# Substitutions in a minibinder for a Pseudomonas DUF1652 protein

The target is a DUF1652 domain-containing protein from Pseudomonas.

Target sequence: MTLYVELASAFNTLKGGFEPLRCVISTRDQRAYDVEVFSRSGQSVLNRPIARTELLDAAMLEAFILDSRSRIERDADETPYWTIPS

Starting binder: SPFAYDYEEMSESMKRVVRETIRIIEERGVSDFTVDIAREFMRLAKENGLSEEEADSVFGYLLEWINRN

Backbone model:
Amino acid sequence: MTLYVELASAFNTLKGGFEPLRCVISTRDQRAYDVEVFSRSGQSVLNRPIARTELLDAAMLEAFILDSRSRIERDADETPYWTIPS
Amino acid sequence: SPFAYDYEEMSESMKRVVRETIRIIEERGVSDFTVDIAREFMRLAKENGLSEEEADSVFGYLLEWINRN
């Protein structure tokens, strides 16, 4: 019953975690979600799965965002200034 | 089909939840599966007697629909 509200909230947290960059979330099987983040120029700078169980765990979701931010900072031509500080 | 979840394979109850949820999304002018949309989806799924597996399939379809529209 509350599952889909929790998922929607987690999606919002993910998208906010990568602002100001665009974040698209998709799934093929409802067990893992593909998180894709695009640079300001529209280049894909992250494409990474998160399991539903990790997405719904606050500590694991935070770790995923922070690790993903580090990957983007390392690999992108421009260093994003994240709207929500760590 | 460009979607991972096939609308034509859904039961009539599932299709009704898809159509009604999309109507609400369009009526409210949102571009995302918000918490408010999730509440409406759950109400519709319950009203239409969707199983957990059916609700998951419809949810996956709606997520893909939103990403493409």

Every structure and outcome here reflects a computed view of the interface rather than a laboratory measurement.

## A55F, D56F and G60K

Problem: Is the A55F/D56F/G60K variant a weaker or stronger partner for the target?

Solution: Much weaker, by prediction, so the starting binder remains the parent sequence. Its Ala55 and Asp56 sit against target Tyr4, and Asp56 forms a salt bridge with target Arg52. The variant cannot be placed reliably, perhaps because three larger side chains crowd this face of helix 3.

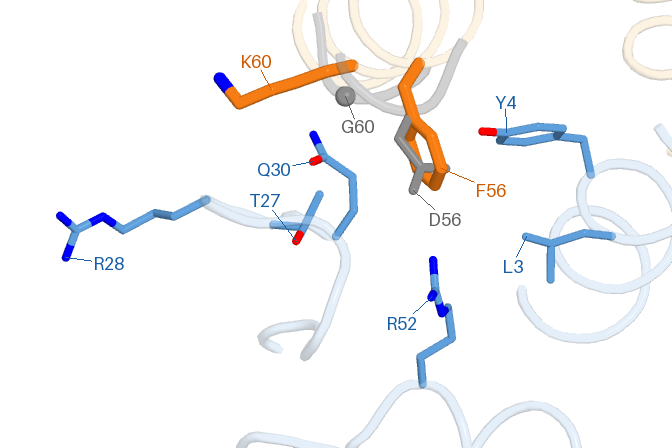
D56F and G60K near target Tyr4, Gln30 and Arg52, with old side chains gray, new ones orange and target residues blue. Throughout, dashed lines are the polar contacts of just the one model drawn; the text follows the consensus of the predictions, so the two can differ.

## A38I

Problem: Should the A38I variant keep, gain or lose binding?

Solution: It is expected to lose a great deal and is dropped. Binder Ala38, in helix 2, rests against target Tyr4 and Val5. Isoleucine yields no dependable complex, suggesting too little room for a branched side chain.

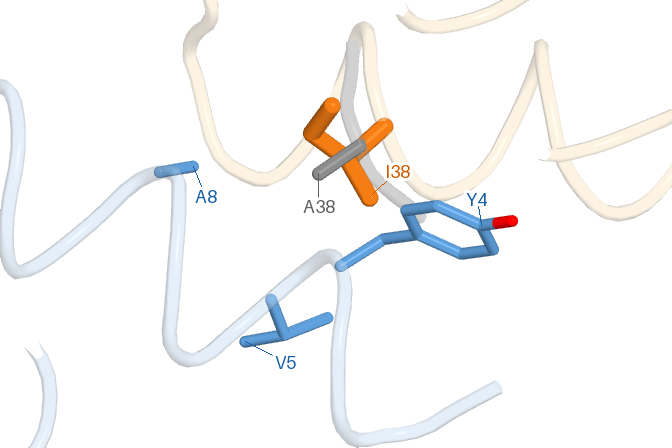
A38I beside target Tyr4, Val5 and Ala8.

## A4Y, V35E and M42F

Problem: Weaker or stronger: the binder with A4Y, V35E and M42F?

Solution: Stronger, as modelled, and it becomes the parent sequence. Binder Tyr4, in a loop, now leans on target Arg28. Binder Glu35 hydrogen-bonds to target Ser9, which valine's side chain cannot do, while Phe42 keeps methionine's contacts with target Thr2 and Tyr4. No single substitution can take the credit.

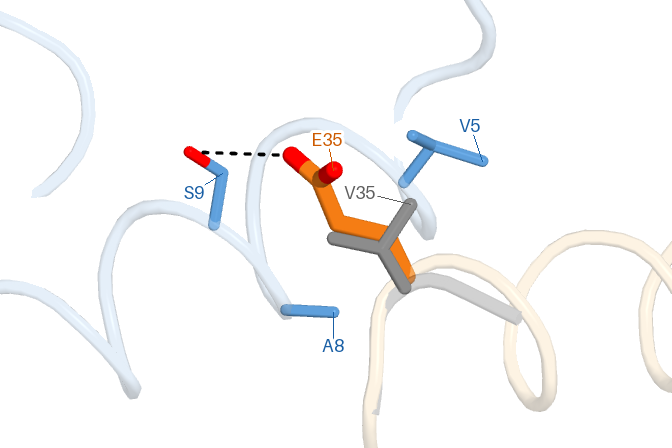
V35E beside target Val5, Ala8 and Ser9.

## F59M, E64G and N67L

Problem: What would you expect F59M, E64G and N67L to do to binding?

Solution: The prediction is severe weakening, so none is kept. Binder Phe59 contacts target Tyr4, Leu7 and Phe11, and Asn67 hydrogen-bonds to the backbone of target Ile25. Leucine cannot supply that bond and glycine may loosen helix 3, possibly explaining why no convincing complex emerges.

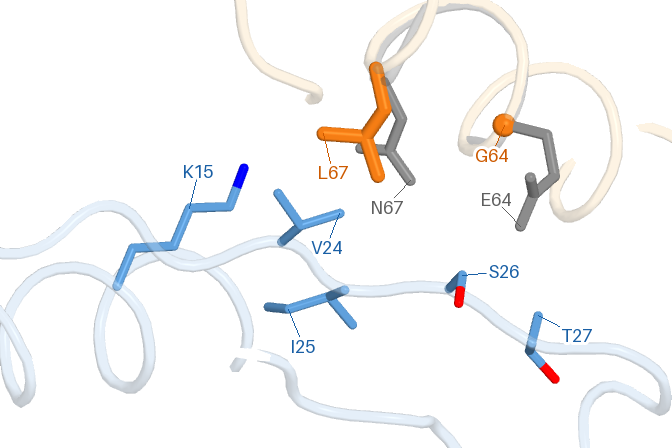
N67L and E64G, overlaid on the parent's pose, near target Val24, Ile25 and Ser26.

## E64T

Problem: For binding, is the E64T variant an upgrade or a downgrade?

Solution: A predicted downgrade, and it is discarded. Both side chains only graze target Ser26 and Thr27. Elsewhere, binder Tyr5 loses its hydrogen bond to the backbone of target Thr27, so the cost may be indirect.

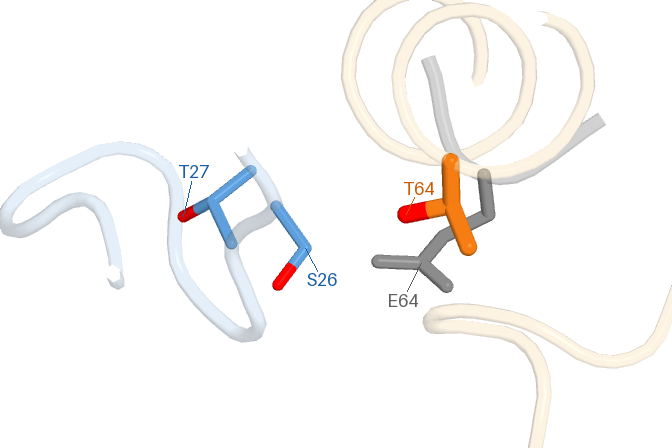
E64T near target Ser26 and Thr27.

## E35F, A38M and E64A

Problem: Are E35F, A38M and E64A together positive, negative or null for affinity?

Solution: Strongly negative, by computation, and the parent sequence stays. The variant has no trustworthy placement. Phenylalanine cannot reproduce binder Glu35's hydrogen bond to target Ser9, and methionine may overfill the space beside target Tyr4 and Val5.

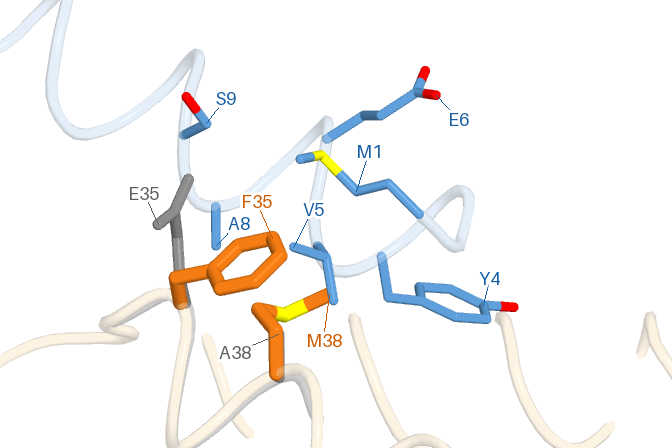
E35F and A38M, overlaid on the parent's pose, near target Tyr4, Val5 and Ser9.

## F59I

Problem: Does F59I make a weaker or stronger partner?

Solution: Stronger, the prediction says, and it is carried forward. Binder Ile59, in helix 3, retains contact with target Tyr4 but gives up Leu7 and Phe11. Binder Pro2, Tyr4 and Phe33 gain contacts with target Ser26, Thr27 and Ala8, respectively, although Asp56 loses its hydrogen bonds to target Tyr4. The smaller side chain may let the loops settle closer.

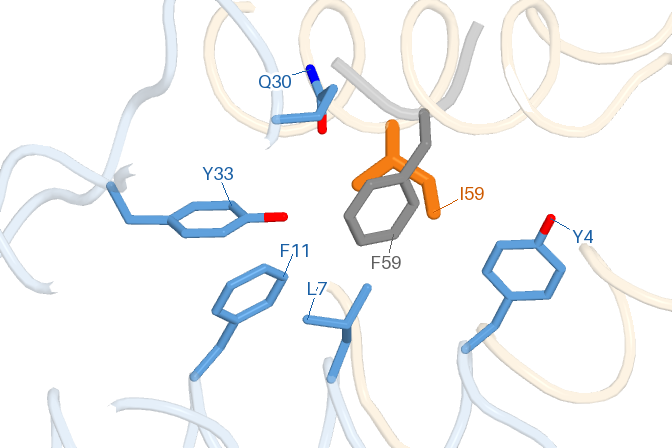
F59I among target Tyr4, Leu7 and Phe11.

## Y4Q, F41M and S57L

Problem: Is the Y4Q/F41M/S57L variant likely to keep, gain or lose binding?

Solution: A large loss is predicted, and it is set aside. Binder Gln4 hydrogen-bonds to the backbone of target Arg28 but lacks tyrosine's contact with Thr27, and binder Pro2 leaves target Ser26. Binder Met41 still meets target Tyr4, while Leu57 only brushes target Gln30. Losing either aromatic ring could loosen the fit.

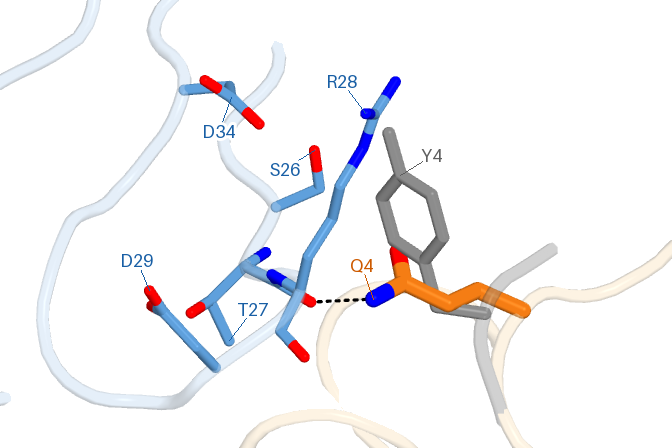
Y4Q beside target Ser26, Thr27 and Arg28.

## T34N, R39E and S57E

Problem: Weaker or stronger: the binder with T34N, R39E and S57E?

Solution: Neither, as computed, so the parent sequence stands. Binder position 39 largely lets go of target Val5, while 34 and 57 stay at the fringe. Even a charge reversal seems tolerable here.

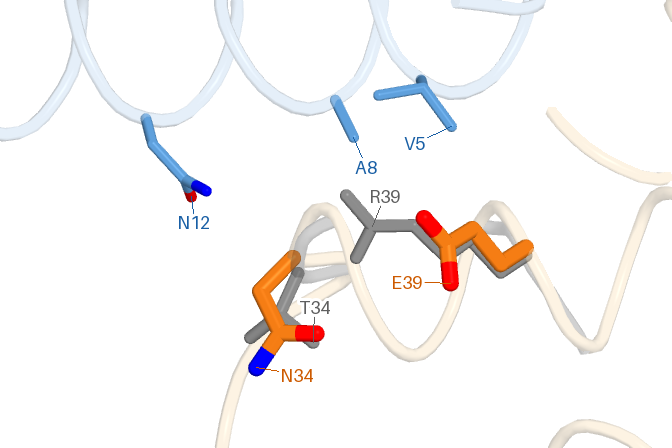
T34N and R39E near target Val5, Ala8 and Asn12.

## F33A, F41I and I59F

Problem: What, if anything, should F33A, F41I and I59F do to binding?

Solution: They are expected to weaken it sharply and are not adopted. Binder Phe33 covers target Ala8 and Phe11, and Phe41 adjoins target Tyr4. No reliable complex forms. Since an earlier parent docks with Phe59, removing one or both other rings probably contributes.

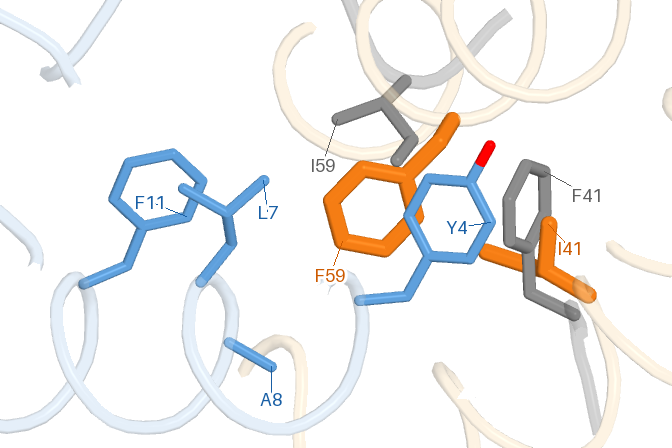
I59F and F41I near target Tyr4, Leu7 and Phe11.

## E52D

Problem: Is E52D an upgrade or a downgrade?

Solution: A sideways move in predicted binding, and it is not retained. Either acidic side chain in helix 3 only skims target Tyr4, so shortening it has little to disturb.

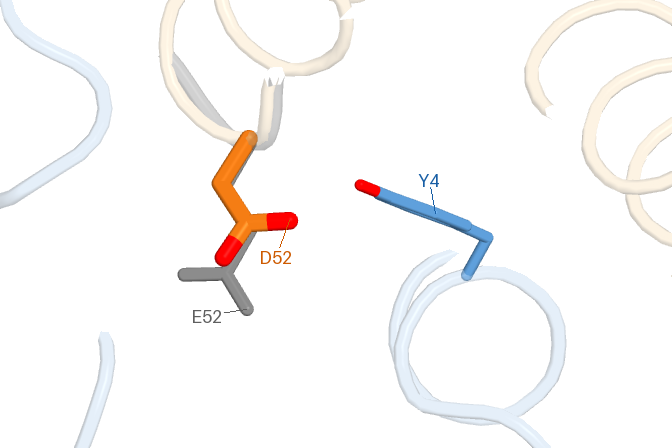
E52D near target Tyr4.

## A38Y, R39W and L63M

Problem: How would you rate A38Y, R39W and L63M for affinity: positive, negative or null?

Solution: Very negative, as modelled, and all are dropped. Large rings replace binder residues lying against target Tyr4 and Val5, while methionine replaces a leucine touching target Phe11 and Tyr33. The resulting placement is uncertain, with crowding at binder position 38 again a plausible cause.

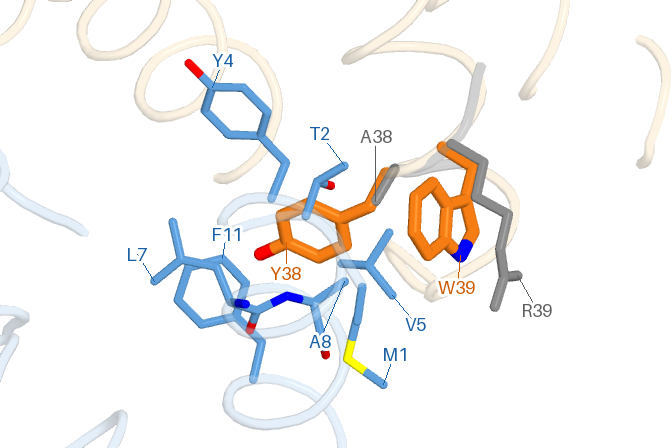
A38Y and R39W, overlaid on the parent's pose, near target Tyr4, Val5 and Ala8.

## A38G, A45V and D56L

Problem: Is the A38G/A45V/D56L variant a weaker or stronger partner?

Solution: Stronger, by prediction, and it becomes the parent sequence. Binder Gly38 eases away from target Tyr4 and Val5, while Val45 newly reaches that tyrosine. Binder Leu56 trades the salt bridge to target Arg52 for contact with target Leu3, and Ile59 gains target Phe11. Added hydrophobic packing may outweigh the lost charge pair, though the individual contributions are unresolved.

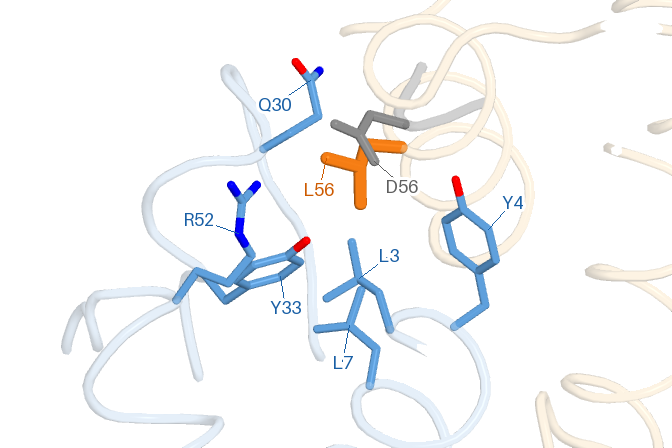
D56L among target Leu3, Gln30 and Arg52.

## D32E, R39E and E64D

Problem: Should the D32E/R39E/E64D variant keep, gain or lose binding?

Solution: It is expected to keep it, leaving the parent sequence unchanged. Binder Glu32 preserves the salt bridge to target Lys15, Glu39 rests on target Val5, and Asp64 stays peripheral. Binder Tyr4 and Tyr5 shed some contact without evident cost.

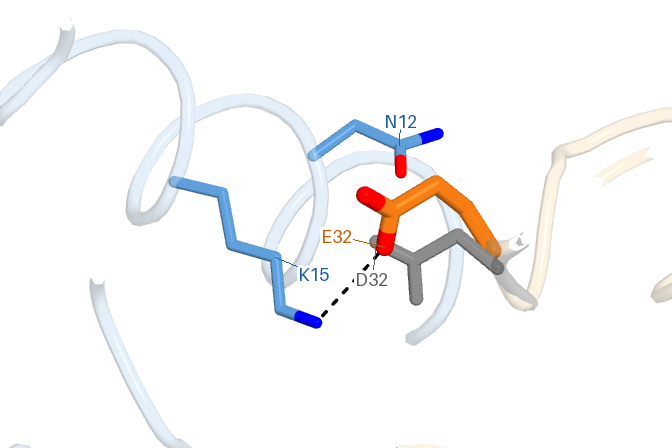
D32E near target Asn12 and Lys15.

## E52W

Problem: Weaker or stronger: the binder with E52W?

Solution: Far weaker, as predicted, and it is discarded. Binder Glu52 lies against target Leu3, whereas Trp52 meets target Tyr4 and Gln30 with the binder positioned differently. The bulky ring may not fit the earlier arrangement.

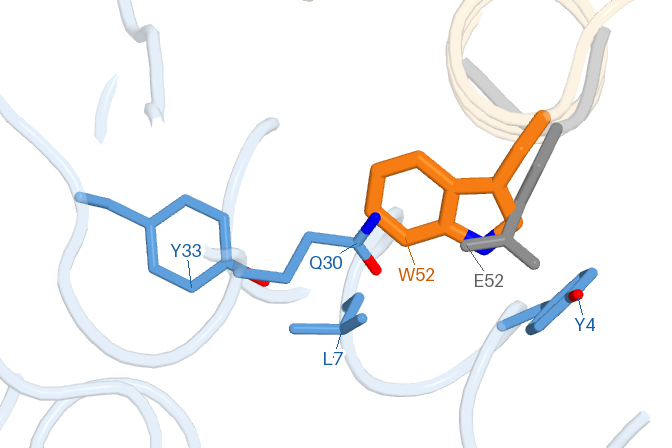
E52W near target Tyr4 and Gln30, with the old binder overlaid on the new pose.

## T34N, F42A and S57E

Problem: What would you expect T34N, F42A and S57E to do to binding?

Solution: Little change is predicted, and the parent sequence stays. Binder positions 34 and 57 remain marginal. Ala42 surrenders most of phenylalanine's contact with target Thr2 and Tyr4, suggesting that this ring is dispensable here.

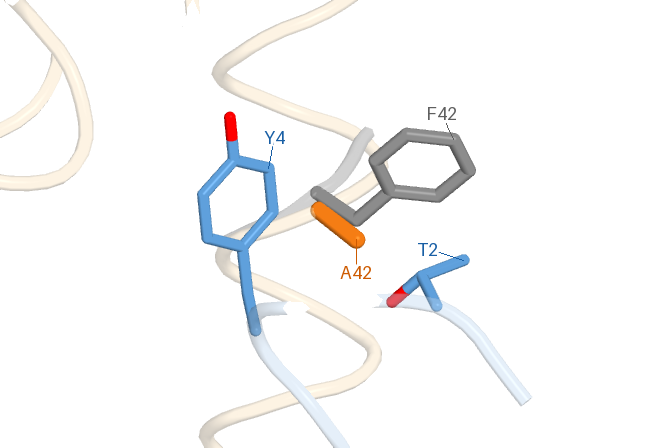
F42A beside target Thr2 and Tyr4.

## G38V, R39W and L56Q

Problem: Is the G38V/R39W/L56Q variant an upgrade or a downgrade?

Solution: A steep downgrade in computed binding, so it is dropped. No credible complex emerges. Valine and tryptophan add bulk near target Val5, and polar glutamine replaces the leucine against target Leu3 and Gln30. Any of these could contribute.

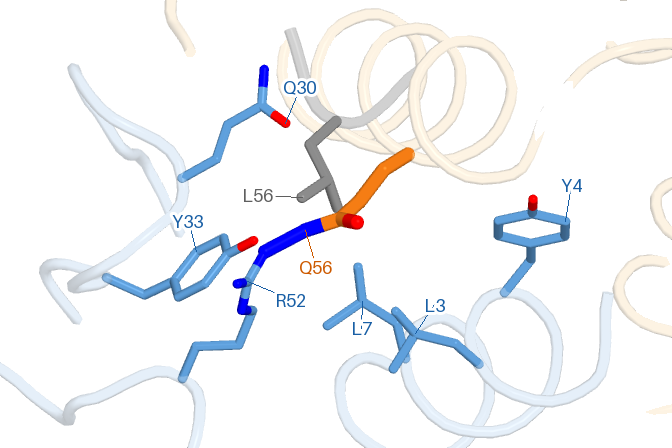
L56Q among target Leu3, Gln30 and Arg52.

## What the target wants

The best design carries A4Y, V35E, A38G, M42F, A45V, D56L and F59I, and is predicted to bind far better than the start.

Final sequence: SPFYYDYEEMSESMKRVVRETIRIIEERGVSDFTEDIGREFFRLVKENGLSEEEALSVIGYLLEWINRN

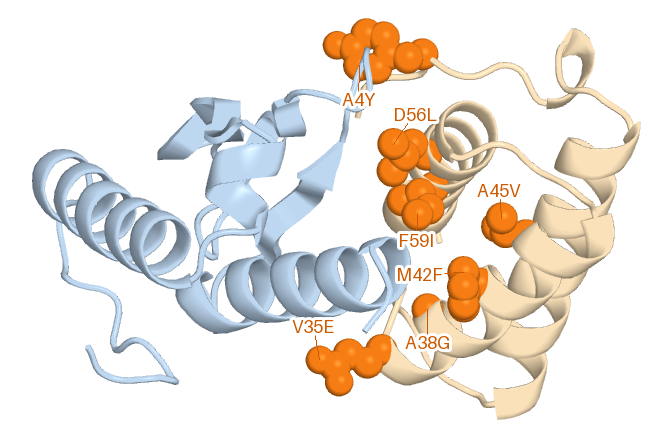
The final complex, with the target pale blue, the binder pale orange and substituted side chains as orange spheres.

The predictions favor a hydrophobic face around target Leu3, Tyr4 and Phe11, built from binder Phe33, Phe41, Val45, Ala55, Leu56, Ile59 and Leu63. Isoleucine over phenylalanine at 59 is the only gain isolated to one substitution. Around this face, the favored binder has tyrosines at 4 and 5 against the target's Thr27–Gln30 loop, an acid at 32 for target Lys15, and hydrogen-bonding side chains at 35 and 67 for target Ser9 and the Ile25 backbone.

They also favor glycine or alanine at binder position 38, since every variant with something larger there fares far worse. Tryptophan at 52 and threonine at 64 are best avoided, while positions 34, 39, 42 and 57 appear to tolerate some change.